Editing a nanobody against a YwqK family antitoxin

The target was a YwqK family antitoxin from Bacteroidota, with this sequence: MKRALLILCSLFLFAHAHSQISLGDNGLYYDKDQNPYTGQYKEFYDNGQVKQDMNLVNGKIDGKVTLWFRSGTIKETRMFKAGLRDGMWVSFNEQEKKTGEASYKEDQKEGPWRIWDESGVLRYEMYYRKGQKSGLWIMYDESGNKSSEKRYSDDK

The starting nanobody, numbered straight along its chain, was this: QVQLVESGGGLVQAGGSLRLSCAASGATSILRLVTWFRQAPGKEREFVAAVNLVTDYPTYLPSVKGRFTISRDNAKNTVYLQMSSLKPEDTAVYYCGGSKFEFGDEAESLDYWGQGTQVTVSS

Structure prediction before any mutation:
């Protein structure tokens, strides 16, 4: 009786730890019982490497999300606040070279954006304000030399 | 190089649905982002949706969020735009664009363009 109960509790906890977390059509994450999920959520590749790590509050991503390549190097870091993009997003290639920096505020593009090519050469420096192009935008060629620039007005 | 071919446009009544396809061929391994734009007569091109091909992260124009869904089929090198609850203001030529950069979703930053497919939503 006690052994069977402990085994059942262990199986229940193990099965609950493998509970499916799903993204609903409304953009919220739900547990198996269709309640908005609160807690940490990790996803793994079939080789056991962590694929994704996020914190959820009432079904919404909150704080830092980290994604990894199958090789175990960081693919992207994301910042969220209450399910909205808020803060800097940073992406990398499999050679650990930065490929992008994207700034957000309340799900709008806001602040500096930078894009590198796969070889690690900076190709774009951009700025946004309230989702609109702003400030000085600089484009670079494959050799890293400035190829053009454009200034957008800050009329918002 | 990379070629992008759109299909699936047509005439549909308001409230209807269409699924657009963007089939990529050629050196497709260099693509990092696929973007849908649309252009109505006399208007500038407008961003509609994009999918990051490295992370699968989708982004949407706010006015279509919840009505349109971007997705991909890696085996077919195809990106889809499922459009639901269509409105007359969605009438436009829809263009598929591709970038070598994950965050290159501005029209000026796209390296490759399709020829466009007409979507017409009647009242």
């Amino acid at each position: 009786m006690k052994r069977a109960l402990l085994i059942l509790c262990s199986l229940f906890l193990f099965a609950h730890a493998h509970s499916q977390i799903s993204l609903g059509d409304n953009g919220l994450y739900y547990d198996k019982d269709q309640n908005p999920y609160t807690g940490q959520y990790k996803e793994f590749y079939d080789n056991g490497q962590v694929k994704q790590d996020m914190n959820l509050v009432n079904g919404k991503i909150d704080g830092k999300v980290t994604l990894w390549f199958r090789s175990g190097t960081i693919k992207e870091t994301r910042m969220f606040k209450a399910g909205l993009r808020d803060g800097m997003w940073v992406s990398f290639n499999e050679q650990e070279k930065k490929t992008g920096e994207a700034s957000y505020k309340e799900d709008q593009k806001e602040g500096p954006w930078r894009i590198w090519d796969e070889s690690g050469v900076l190709r774009y420096e951009m700025y946004y304000r309230k989702g609109q192009k702003s400030g000085l935008w600089i484009m670079y060629d494959e050799s890293g030399n400035k190829s053009s620039e454009k200034r957008y007005s800050d009329d918002k | 190089q990379v070629q992008l071919v759109e299909s699936g446009g047509g005439l549909v009544q308001a409230g209807g649905s269409l699924r657009l396809s963007c089939a990529a061929s050629g050196a497709t391994s260099i693509l990092r982002l696929v973007t849908w734009f649309r252009q109505a007569p006399g208007k500038e091109r407008e961003f509609v949706a994009a999918v990051n091909l490295v992370t699968d992260y989708p982004t949407y124009l706010p006015s279509v969020k919840g009505r349109f869904t971007i997705s991909r089929d890696n085996a077919k090198n195809t990106v889809y735009l499922q459009m639901s609850s269509l409105k007359p203001e969605d009438t436009a030529v829809y263009y598929c664009g591709g970038s070598k950069f994950e965050f290159g979703d501005e029209a000026e930053s796209l390296d490759y363009w399709g020829q466009g497919t007409q979507v017409t939503v009647s009242s």

Every statement about binding here came from a prediction of the interface, with structures and outcomes alike computed rather than measured.

We began with R32I, F103T and E106V, and computed binding went down sharply from the starting design, our template. In that template, the binder's R32 in CDR1 formed a salt bridge with target E118. In CDR3, F103 lay against target S91, G100, A102, W113 and I115, while E106 paired with target K109 and K133 and hydrogen-bonded to Y128. The mutant could not be placed reliably, so the loss of the ring or of either charge might have been responsible.

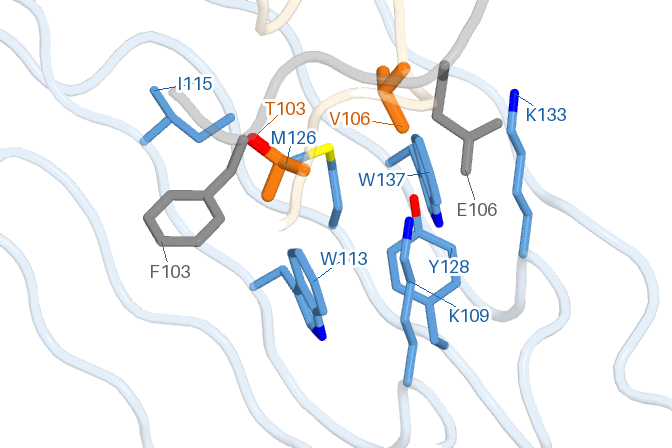
F103T and E106V near target W113, I115, K109 and K133, with old side chains gray, new ones orange and target residues blue. In every panel, a dashed line is a polar contact in that particular model; some don't hold up in repeat predictions, and the text doesn't count them.

Next came T55Q with F103G, and predicted binding was greatly reduced. The binder's T55, in CDR2, had touched target L67 and K75 and hydrogen-bonded to R78. No dependable pose emerged, but glutamine may have been too long there, and glycine left no side chain to cover the patch beneath F103.

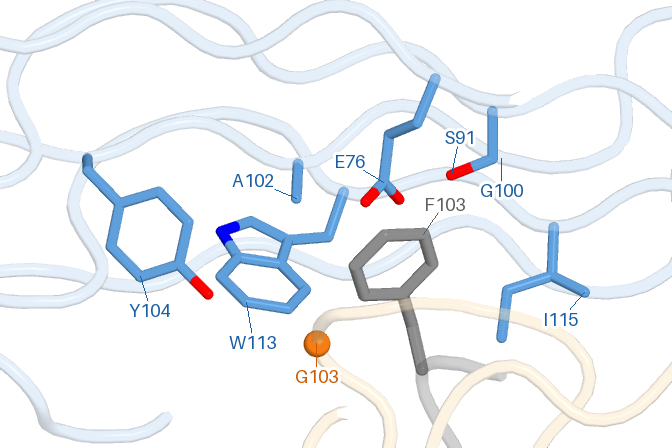
F103G beside target S91, A102, W113 and I115.

Pairing T55V with F103G also sent computed binding far down. Valine kept threonine's shape but lacked the hydroxyl for bonding to target R78. The pose was again uncertain, and the missing F103 ring became the common suspect, although it had not been removed alone.

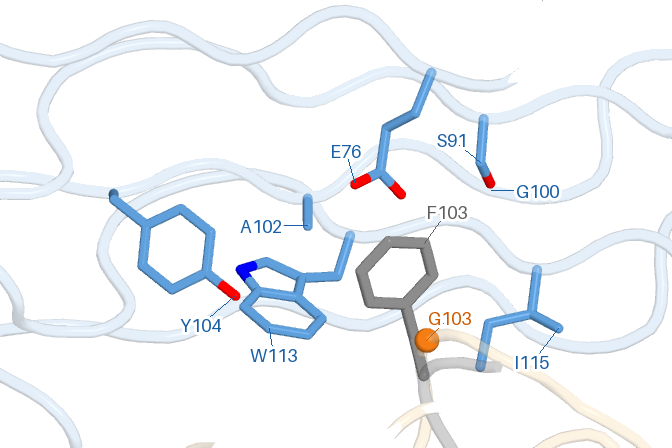
F103G overlaid on the template's pose, with target G100, A102, W113 and I115.

The combination of R32N, T59R and F101D was expected to reduce affinity severely. The binder's F101 had rested against target I115, D117, R123 and Y124, whereas T59 only grazed target R85. With no trustworthy model, the explanation was an inference: aspartate removed a broad nonpolar face and brought negative charge toward target D117, while R32N gave up a salt bridge.

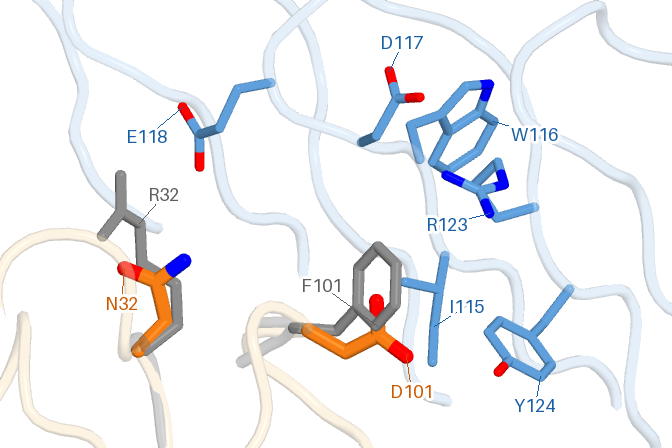
F101D and R32N overlaid on the template's pose, near target I115, D117, E118 and Y124.

With R32N and Y57L, predicted binding was again much reduced. The binder's Y57, in CDR2, had lain against target R78, R85 and W89, whose flat groups are natural partners for an aromatic ring. Leucine probably matched them poorly, though the mutant had no convincing pose and had also lost the charge facing target E118.

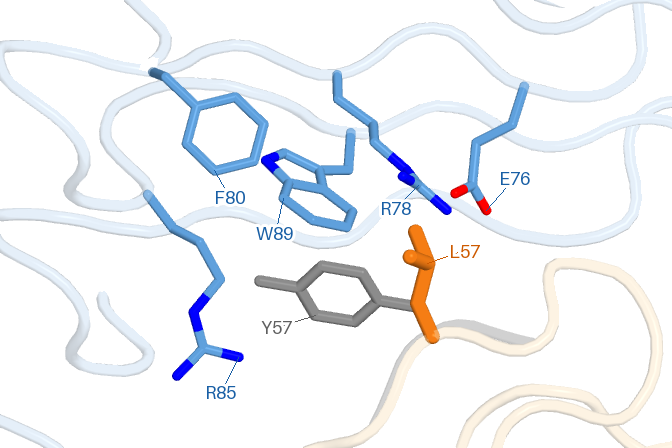
Y57L set on the template's pose, among target R78, R85 and W89.

Y57Q and S109E together drove computed binding steeply down. Glutamine took away the same CDR2 ring, and glutamate put a charge where the binder's S109 had only brushed target Y124. Either could have been costly, and the complex was too uncertain to tell which.

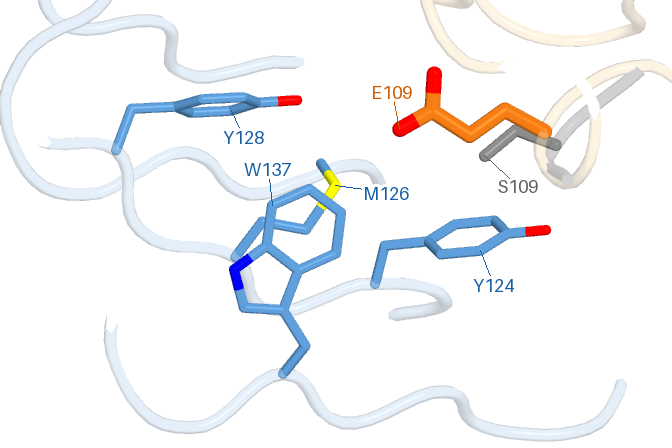
S109E set on the template's pose, near target Y124, M126 and W137.

For R32H with Y57D, predicted binding was heavily reduced. You might have expected aspartate to suit target R78 and R85, yet no reliable arrangement was found. Perhaps charge could not replace the ring's packing against those arginines and W89, though histidine at binder position 32 may also have weakened the attraction to target E118.

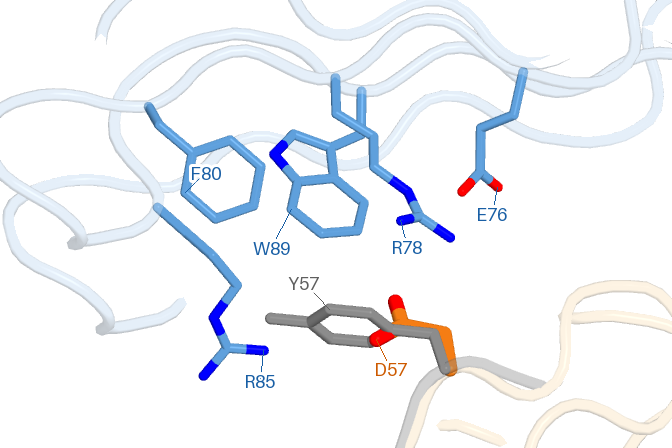
Y57D placed on the template's pose, facing target R78, R85 and W89.

Then came R32N, D105Y and S109R, and computed binding went down a long way. These edits removed the charges that had paired binder R32 with target E118 and binder D105 with target K109, and introduced a long, charged side chain near target Y124. Without a credible pose, their effects could not be separated.

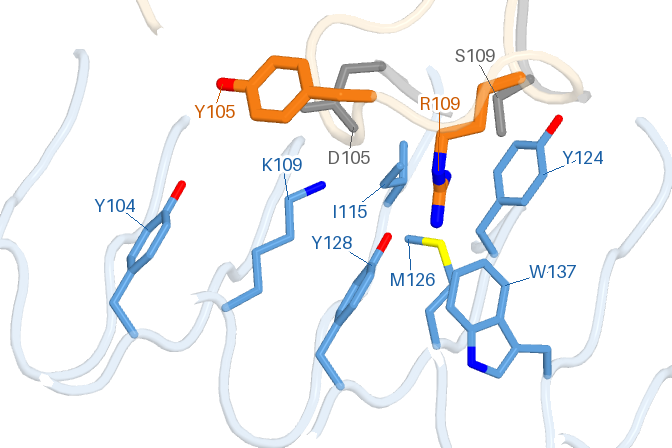
S109R and D105Y placed on the template's pose, near target K109, Y124 and M126.

With E102R and S109L, predicted binding was improved. The binder's E102 had hydrogen-bonded to target T99, but sat close to another acid, target E76. Arginine removed that likely repulsion, bonded to the backbone of target K75 and F92, and leaned on S91. Meanwhile, leucine settled against target Y124 and M126, a largely nonpolar surface that serine had hardly reached. Either edit or both could have helped, and this mutant became the template.

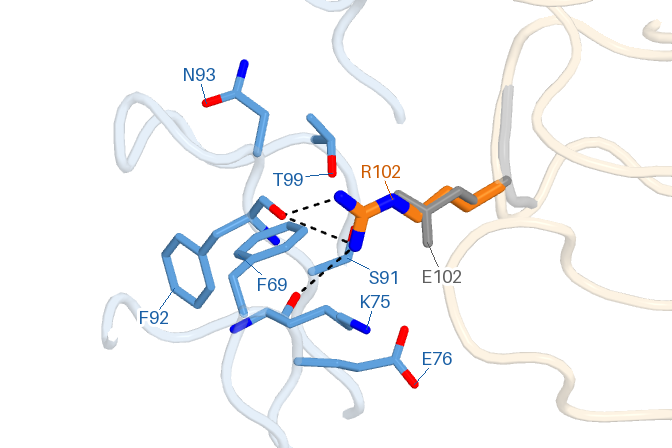
E102R among target K75, E76, S91, F92 and T99.

Adding R32N and F101W left predicted binding essentially unchanged. Tryptophan kept the contacts with target I115, D117, R123 and Y124, though not W116, while asparagine only skimmed target E118. Elsewhere, binder R102 gained a salt bridge with target E76, and binder K100 no longer sat near the like charge of target R123. So the R32 salt bridge looked dispensable, at least in this combination. Neither edit was carried forward.

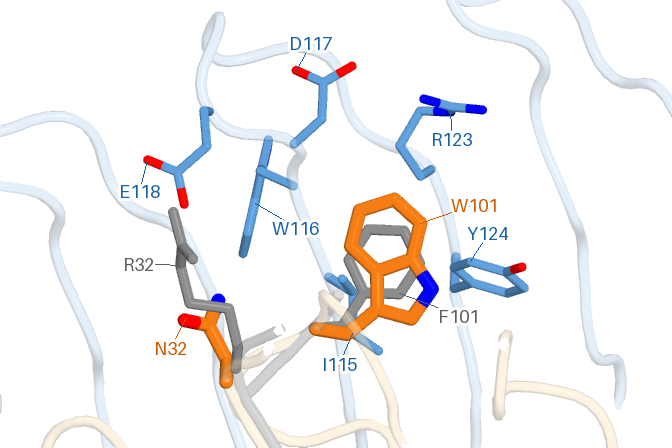
F101W and R32N beside target I115, E118, R123 and Y124.

The mutant carrying F101D, E108V and L109Q was expected to reduce affinity drastically. It lost the F101 ring, the acid that had paired with target K133, and the leucine against target Y124 and M126. It could not be positioned with confidence, but polar side chains at binder positions 101 and 109 plausibly suited that surface badly.

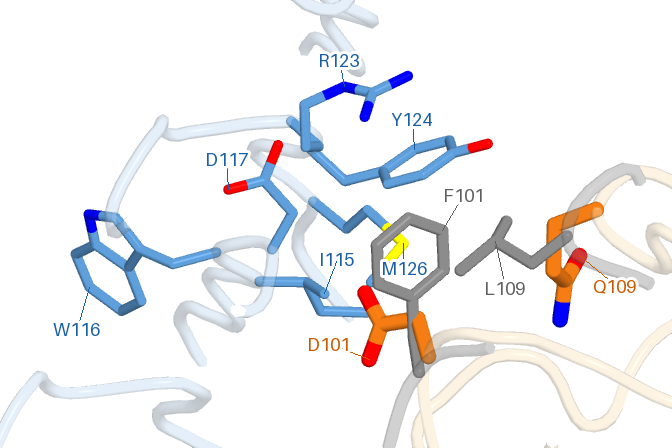
F101D and L109Q overlaid on the template's pose, near target D117, Y124 and M126.

After R32F, F101Q and E108D, computed binding went down. The binder's F32 touched target E118 without a salt bridge, and Q101 reached only target I115 and Y124. The shorter D108 still paired with target K133. Binder R102 also shifted, picking up target E118 but losing its bond to the K75 backbone. The shrunken contact at binder position 101 seemed a likely cause, though it was not isolated.

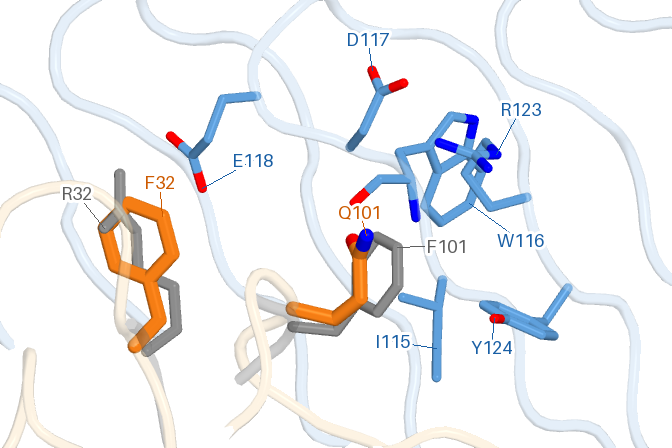
F101Q and R32F beside target I115, D117, E118 and Y124.

When V54I, S99T and G104I were made together, computed binding went up. Binder I54 did what valine had done, touching target F69 and K75 and keeping a backbone hydrogen bond to K75. Binder position 99 had no lasting contact before or after. Isoleucine at 104, however, lay against target I115, Y124 and M126, where glycine had scarcely met I115. That added nonpolar contact was the most obvious explanation, although binder R102 also exchanged target K75 and S91 for a hydrogen bond to T99 and a salt bridge with E118. All three edits entered the template.

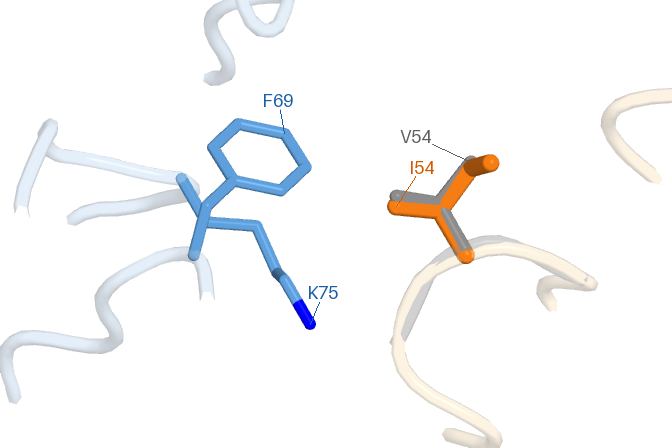
V54I next to target F69 and K75.

On that template, R32H, T55L and E106L greatly reduced predicted binding. Leucine could supply neither T55's hydrogen bond to target R78 nor E106's polar links to target K109, K133 and Y128, and histidine was probably a poorer partner for target E118. No firm pose was obtained, so lost polar pairing remained an inference.

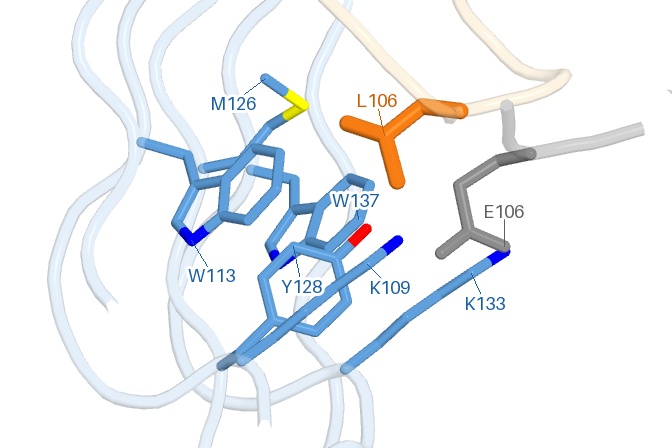
E106L among target K109, Y128, K133 and W137.

R102F with F103N was expected to reduce affinity. Binder F102 still touched target T99, but the arginine's hydrogen bonds and its salt bridge with target E118 were gone. Of the broad patch that F103 had covered, N103 retained only target W113, and binder I104 lost touch with target M126. This suggested that the site preferred a polar, positive side chain at 102 and a ring at 103.

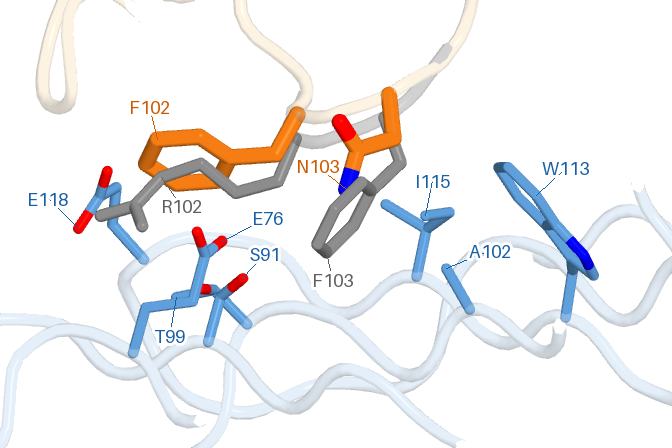
F103N and R102F near target S91, T99, W113 and E118.

With Y57F, F101D and E108L, computed binding went far down. Phenylalanine kept the ring that had faced target R78, R85 and W89, but leucine could not pair with target K133, and aspartate again replaced F101. The pose was unresolved. Every mutant containing F101D had fared very poorly, though always with other edits alongside.

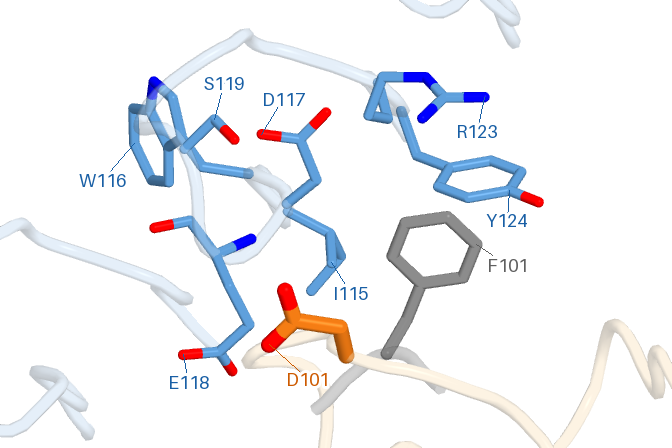
F101D overlaid on the template's pose, beside target I115, D117, R123 and Y124.

The best design therefore carried V54I, S99T, E102R, G104I and S109L. Its predicted binding was greatly improved over the start, and its interface was modelled with confidence. This was its sequence: QVQLVESGGGLVQAGGSLRLSCAASGATSILRLVTWFRQAPGKEREFVAAVNLITDYPTYLPSVKGRFTISRDNAKNTVYLQMSSLKPEDTAVYYCGGTKFRFIDEAELLDYWGQGTQVTVSS

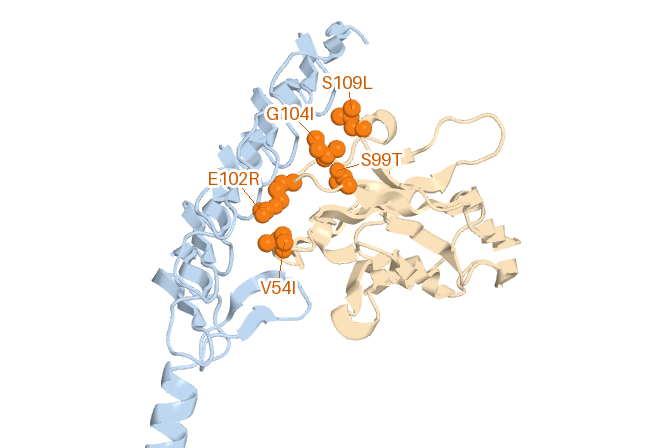
The whole final complex, with the target pale blue, the binder pale orange and side chains that differ from the start as orange spheres.

So what did this target want? The predictions favored a CDR3 that covered the target's strands with nonpolar side chains: aromatic rings at binder positions 101 and 103, around target W113, I115 and Y124, with isoleucine at 104 and leucine at 109 extending the cover. They favored arginine over glutamate at binder position 102, near target E76 and E118, and retained acids at 105, 106 and 108 facing target K109 and K133. In CDR2, the preferred designs had a branched nonpolar residue at 54, threonine at 55 and tyrosine at 57, while R32 in CDR1 appeared more negotiable.

The predictions disfavored combinations that stripped the rings from binder positions 57, 101 or 103, put an acid at 101, or neutralized the acids facing the target's lysines. Because every mutant carried several edits, each of these preferences remained an inference from the overall pattern.